# Substitutions in a minibinder against Thermotogae flavodoxin

The target is flavodoxin from Thermotogae: MKSILIYSTLTGNTKKVAESIKEVMPENTDFISIDEAKNIENFDDYDFITIGYWVDRGTADKKTLEVLKNIKNKKIAFFFTLGAYPDSEHAQKCVDRFEELMKNNNNEVLGHFHCQGKIDPRLAEKFKNLPPDHPHAMNEERKKRHAEAAKHPNDEDFQKAKDTFSKILSNI

The starting binder has 64 residues: KKTPEELLFEDDEIRYLFQQDAGVQGTVEELEDLFEKADDPEAKKQLVALFETFMRGFFPELLQ

The two are predicted to dock like this:
């Protein structure tokens, strides 16, 4: 079996998860960034494709979406990091949207993983300075969510990602 | 420095930051959708002013 693991990241959260998943992938798995993946015209040589990305507009980021156009009739798995709670409605919508994109190209989704990622301080600090009547002013719910996200991705997340992908690989 | 619409639509750093909070991401999605659907130059101009006001709350240092 020949596989490839493609990751798209800006701040490294998704890459850290990708590095953990690589530890359980077949040793000959190609491990490339989304920027490198743009040079691949077709994925015919791969039996299994793993895609990790950051969420943009409730789905994969723009660079990832462009590469996905060339992925058809394949077995795939995916992962992402986000600020929202992993069991939230938003997280589920992100999962459903990506699965639909894969189905539209006749791909078989074998599984996925997602976890929270630390919210960048550049954004987190801005909430503290918003006036109380701002639509996005800091409140107790947002404060709690940001504090939880600050703990991720962590060793527990990395182990869960590895367990998930080990299981996916055992069922190929 | 970038315009408000360049920051909101084309700056991957800003888009990455905003997607990290679900409430903020929802607002960004709505603004982007309205801007893409607007045919009228005056409507687009009003939306850009709204983008600027929104951005000023978060990143006033990035506005011209």
């Amino acid at each position: 079996m020949k596989s490839i693991l493609i990751y798209s990241t800006l701040t490294g959260n998704t890459k850290k998860v990708a590095e953990s998943i690589k530890e359980v992938m077949p040793e000959n798995t190609d491990f490339i960034s989304i920027d490198e993946a743009k040079n691949i015209e077709n994925f015919d040589d791969y039996d299994f494709i793993t895609i990790g990305y950051w969420v943009d507009r409730g789905t994969a980021d723009k660079k990832t979406l462009e590469v996905l156009k060339n992925i058809k009739n394949k077995k795939i798995a995916f992962f992402f990091t986000l600020g929202a709670y992993p069991d939230s409605e938003h997280a589920q919508k992100c999962v459903d949207r990506f699965e639909e994109l894969m189905k539209n190209n006749n791909n078989e989704v074998l599984g996925h993983f997602h976890c929270q990622g630390k919210i960048d301080p550049r954004l987190a600090e801005k909430f503290k300075n918003l006036p109380p009547d701002h639509p996005h002013a800091m409140n107790e719910e947002r404060k709690k969510r940001h504090a939880e996200a600050a703990k991720h991705p962590n060793d527990e997340d990395f182990q869960k990602a590895k367990d998930t992908f080990s299981k996916i690989l055992s069922n190929i | 420095k970038k315009t408000p619409e360049e920051l909101l639509f084309e700056d991957d750093e800003i888009r990455y930051l905003f997607q990290q909070d679900a409430g903020v991401q929802g607002t960004v999605e709505e603004l982007e959708d309205l801007f893409e659907k607007a045919d009228d130059p005056e409507a687009k101009k009003q939306l850009v002013a709204l983008f600027e006001t929104f951005m000023r709350g978060f990143f006033p240092e990035l506005l011209q």

The binder's second helix lies across the site, reaching from target Leu10, Trp54, Asp56 and Arg57 to Ile119, Asp120 and a basic stretch around Arg142 and Arg145. Its fourth helix and the following loop meet target Leu123, Lys126, Phe127 and Leu130.

All structures and outcomes here are computed predictions, not measurements. Each mutant is compared with its parent, the best design so far.

## Arginine in place of Leu17

Predicted engagement of the target wanes in the Arg17 mutant. Leucine rests against target Asp120, Arg122 and Leu123, whereas arginine yields no reliable pose. Repulsion from target Arg122 is a plausible cause.

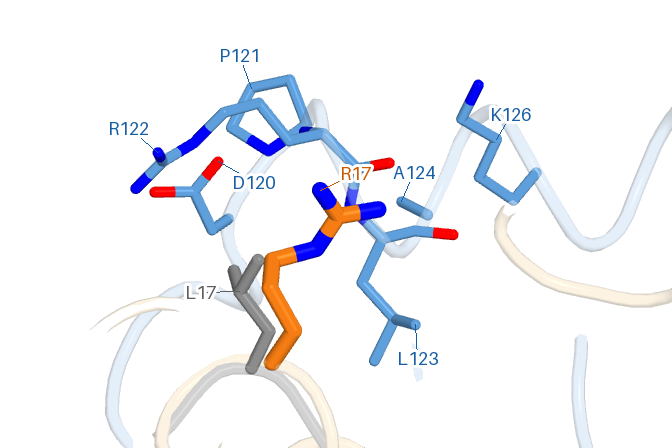
Arginine (orange) in place of Leu17 (gray), overlaid on the parent's pose near target Asp120, Arg122 and Leu123 (blue). Each close-up shows one of several predicted models, with close polar atoms joined by dashes; the text follows the consensus of the predictions, so the two can differ.

## Glutamine in place of Leu17

In the Gln17 mutant, predicted recognition of the target is better. Of leucine's partners, glutamine keeps only target Asp120, but the binder shifts, bringing its Asp12 against target Leu10 and its Gln19 against target Arg57. The benefit may come from this reseating. This mutant becomes the parent.

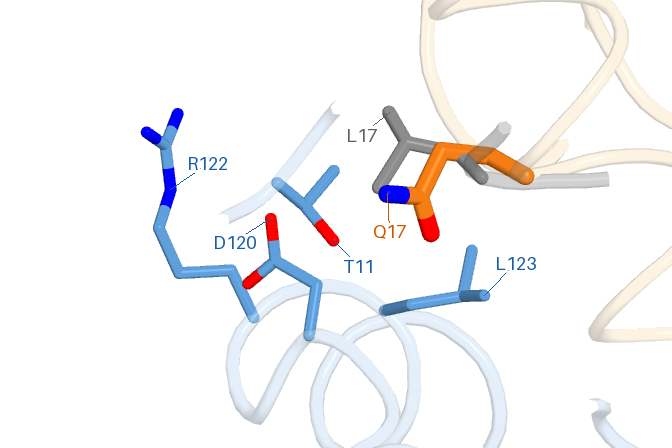
Glutamine in place of Leu17, with target Thr11, Asp120, Arg122 and Leu123.

## Leucine in place of Asp21

The binder bearing Leu21 is predicted to outperform the parent by far. Aspartate hydrogen-bonds to target His136, while leucine nestles against that residue, Leu123 and Phe127. This largely nonpolar patch probably prefers a hydrocarbon to a carboxylate, which is costly to strip of water. Leu21 is carried forward.

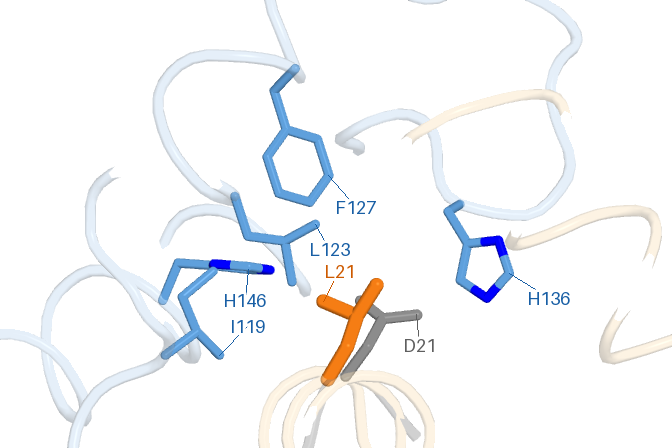
Leucine in place of Asp21, with target Leu123, Phe127 and His136.

## Isoleucine in place of Phe58

With Ile58, modelled binding is diminished. The phenyl ring spans target Leu123, Lys126, Phe127, Leu130 and His136. Isoleucine misses the last two, apparently lacking the reach to cover the patch.

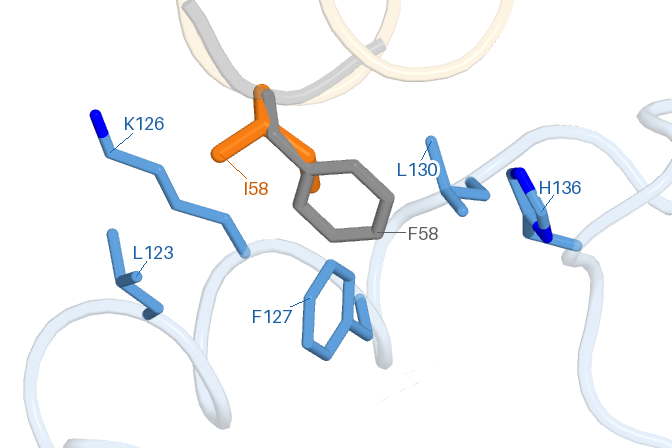
Isoleucine in place of Phe58, with target Leu123, Lys126, Phe127, Leu130 and His136.

## Leucine, tyrosine and valine in place of Gln20, Gln25 and Phe59

Predicted engagement falls sharply in this triple mutant. Leu20 forfeits glutamine's hydrogen bonds to the backbone of target Gly83 and Gly117. Tyr25 keeps the bond to target His136 but loses His146, and Val59 lets go of target Leu123. The pose also moves, and no single substitution can be blamed.

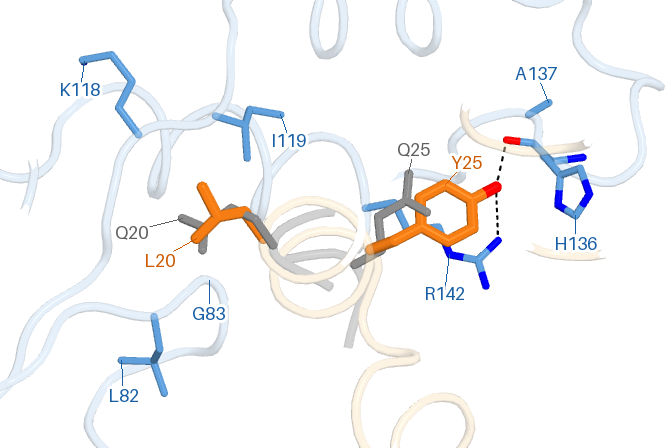
Leucine and tyrosine in place of Gln20 and Gln25, with target Leu82, Ile119, His136 and Arg142.

## Glutamine, leucine and tyrosine in place of Phe9, Gly23 and Glu61

In this mutant, computed recognition is far poorer, with no dependable pose. In the parent, Phe9 grazes target Arg57, the Gly23 backbone hydrogen-bonds to target Arg145, and Glu61 pairs with target Lys126. Tyrosine cannot make that salt bridge, but the three effects are not separable.

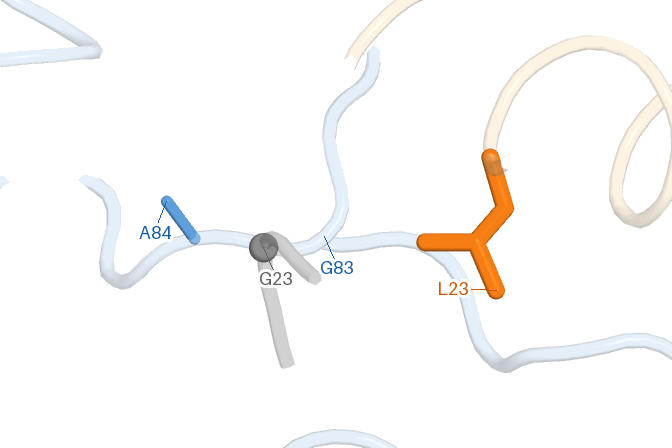
Leucine in place of Gly23, overlaid on the parent's pose beside target Gly83 and Ala84.

## Lysine in place of Gln20

The binder bearing Lys20 is predicted to fall far short of the parent. Glutamine hydrogen-bonds to the target backbone at Gly83 and Gly117, whereas lysine bonds at Gly117 and Lys118. This recess seems to suit a neutral amide, both donor and acceptor, better than a charged group that only donates.

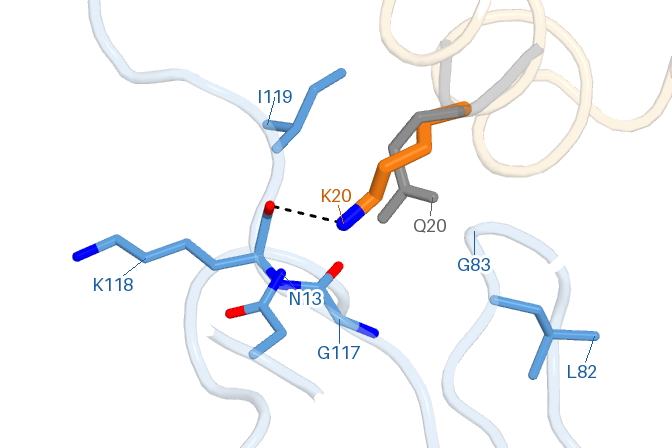
Lysine in place of Gln20, with target Gly83, Gly117, Lys118 and Ile119.

## Serine in place of Gln25

With Ser25, expected binding is weaker. Glutamine lies against target His136, Arg142 and His146, hydrogen-bonding to both histidine residues. Serine still reaches the first two but appears too short to bridge to target His146.

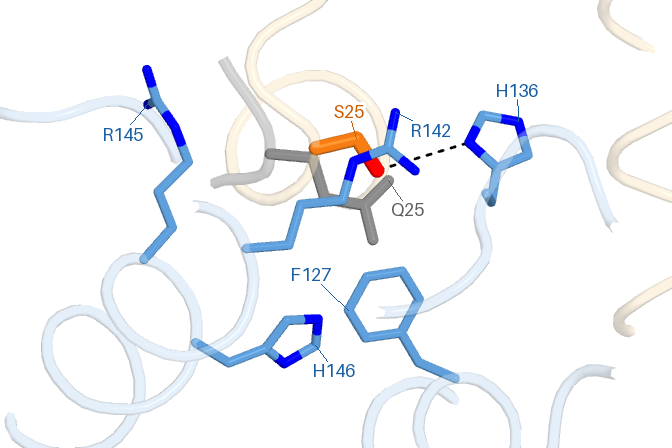
Serine in place of Gln25, with target His136, Arg142 and His146.

## Aspartate in place of Glu61

Modelled engagement declines in the Asp61 mutant. The charge is the same, yet the salt bridge to target Lys126 disappears, presumably because aspartate is one methylene shorter.

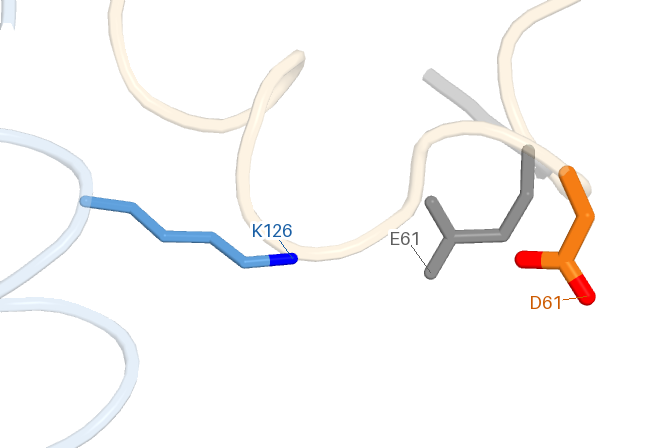
Aspartate in place of Glu61, with target Lys126.

## Lysine in place of Glu36

In the Lys36 mutant, predicted recognition is poorer. A salt bridge with target Arg97 gives way to two neighbouring positive charges, which probably repel.

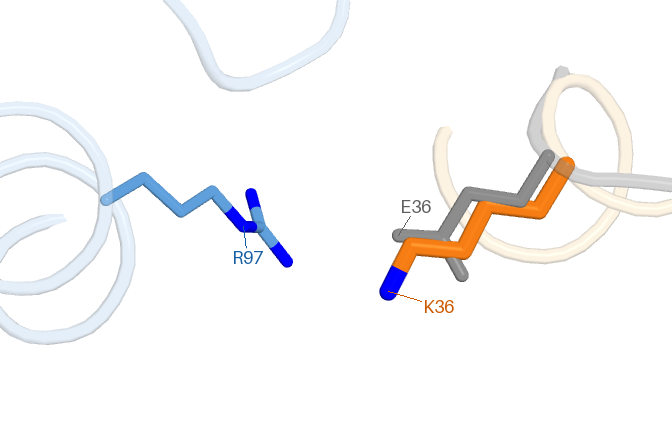
Lysine in place of Glu36, with target Arg97.

## Leucine in place of Arg15

The binder bearing Leu15 is predicted to do far worse than the parent and cannot be placed with confidence. Arginine pairs with target Asp56 and lies along target Arg57 despite their like charges. Leucine cannot form the salt bridge, which may anchor this end of the helix.

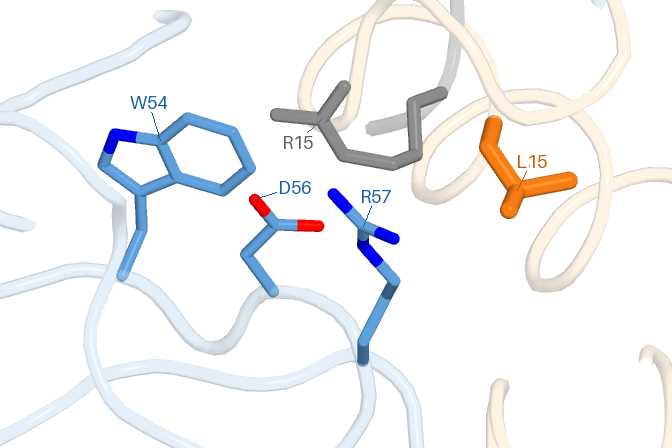
Leucine in place of Arg15, with target Trp54, Asp56 and Arg57.

## Leucine in place of Phe58

With Leu58, computed binding is reduced. Unlike isoleucine, leucine retains target Leu130, but it too loses target His136. Both results suggest that the breadth of the aromatic ring matters beyond simple hydrophobicity.

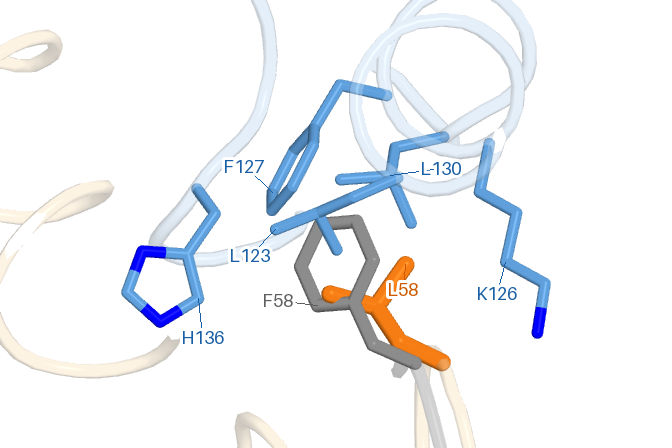
Leucine in place of Phe58, with target Leu123, Phe127, Leu130 and His136.

## Alanine in place of Val24

Predicted engagement weakens in the Ala24 mutant. Valine touches target Gly83, Ile119, His146 and Ala149, and its backbone bonds to target Arg145. Alanine keeps only the histidine contact, probably leaving the space underfilled.

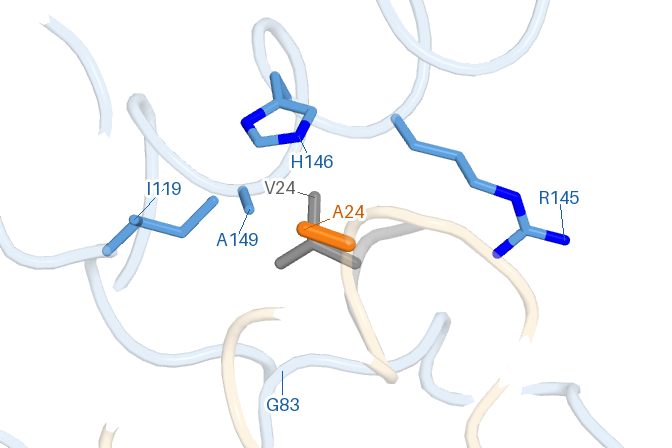
Alanine in place of Val24, with target Gly83, Ile119, Arg145, His146 and Ala149.

## Threonine, tryptophan and tyrosine in place of Tyr16, Thr53 and Phe58

In this mutant, modelled recognition is much poorer. Thr16 keeps target Leu10 but loses Thr11, Asn13 and Trp54. Trp53 trades a backbone hydrogen bond to target His134 for contact with His136, while Tyr58 preserves phenylalanine's contacts. Binder Gln20 also loses two bonds to the target backbone. Any of the three substitutions could contribute.

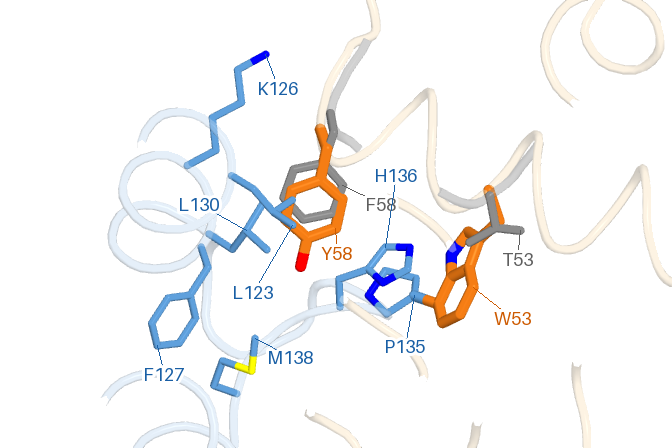
Tryptophan and tyrosine in place of Thr53 and Phe58, with target Phe127, Pro135 and His136.

## Phenylalanine in place of Gly23

The binder bearing Phe23 is predicted to outperform the parent. The backbone bond to target Arg145 survives, and the ring adds packing against target Gly83, Ala84, Tyr85, Gln116, Arg145 and Ala149. It likely covers surface that glycine leaves bare. The earlier Leu23 comes with two other substitutions, so it says little about bulk here. Phe23 is carried forward.

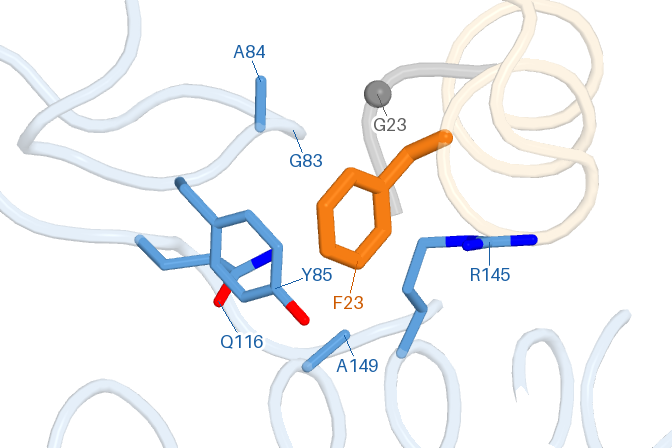
Phenylalanine in place of Gly23, with target Ala84, Tyr85, Gln116 and Arg145.

## Arginine, aspartate and alanine in place of Glu13, Tyr16 and Glu36

With these three substitutions, predicted binding is enhanced. Position 13 switches its salt bridge from target Arg122 to Asp120, though it stays close to that arginine. Asp16 maintains tyrosine's contacts with target Leu10 and Trp54, and Ala36 gives up the bridge to target Arg97. These contacts do not clearly explain the gain, and the three pass into the parent as a set.

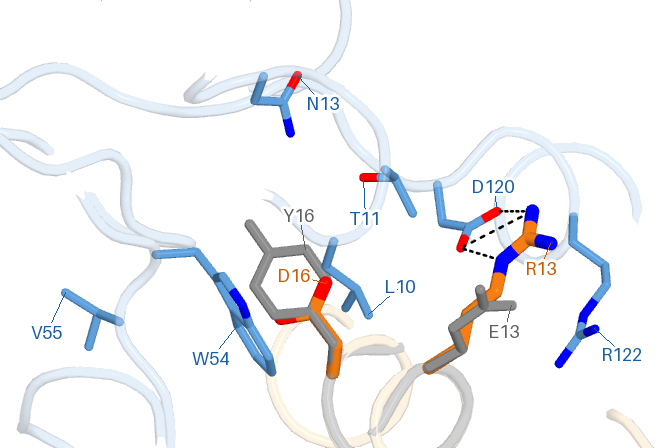
Arginine and aspartate in place of Glu13 and Tyr16, with target Leu10, Trp54, Asp120 and Arg122.

## Glutamine, threonine and leucine in place of Asp16, Gly26 and Glu32

Computed engagement drops steeply in this mutant, and no trustworthy pose emerges. In the parent, Asp16 meets target Leu10 and Trp54, Gly26 brushes target Arg145, and Glu32 rests on target His90. Threonine might strain the loop at position 26, but the cause is unresolved, and the parent stands.

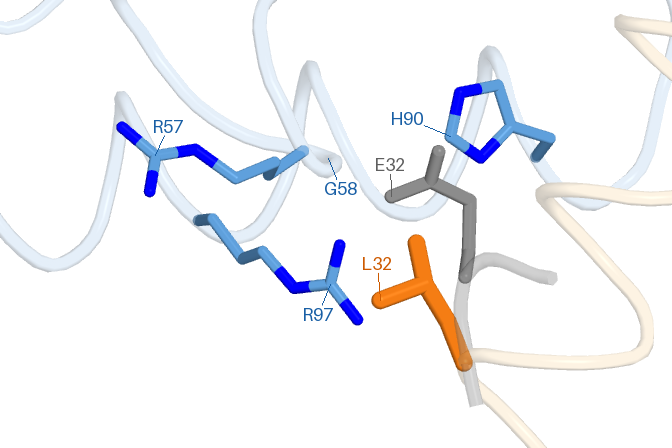
Leucine in place of Glu32, overlaid on the parent's pose near target Arg57, His90 and Arg97.

## What this flavodoxin wants from a binder

The best design carries Arg13, Asp16, Gln17, Leu21, Phe23 and Ala36. It is predicted to bind far better than the starting design, and its interface is confidently modelled.

Its sequence is: KKTPEELLFEDDRIRDQFQQLAFVQGTVEELEDLFAKADDPEAKKQLVALFETFMRGFFPELLQ

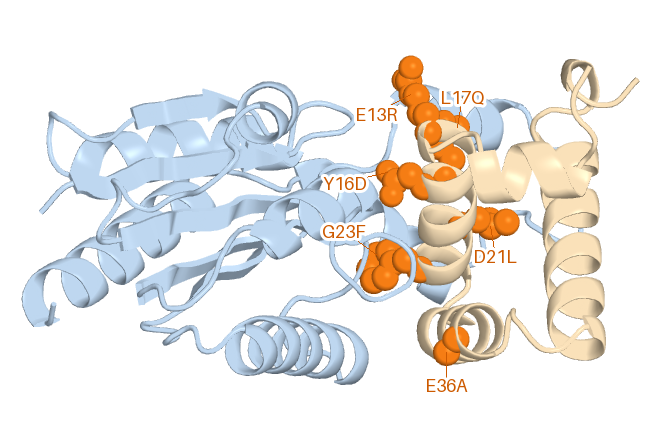
The final complex, with the target pale blue, the binder pale orange and the substituted side chains as orange spheres.

The predictions favor a nonpolar centre on the binder. Leucine at 21 and phenylalanine at 58 share the patch around target Phe127 and His136, valine at 24 fills the space by target His146, and phenylalanine at 23 extends the interface toward target Tyr85.

Around that centre they favor glutamines: at 17 beside target Asp120, at 20 against the target backbone, and at 25 by target His136. At the rim they favor long charged side chains, with Arg15 facing target Asp56 and Glu61 facing target Lys126. Binder Arg13, Asp16 and Ala36 are supported only as a group.

The predictions argue against positive charge at binder positions 17, 20 and 36, shorter side chains at 24, 25 and 61, an aliphatic replacement for the ring at 58, and giving up the arginine at 15.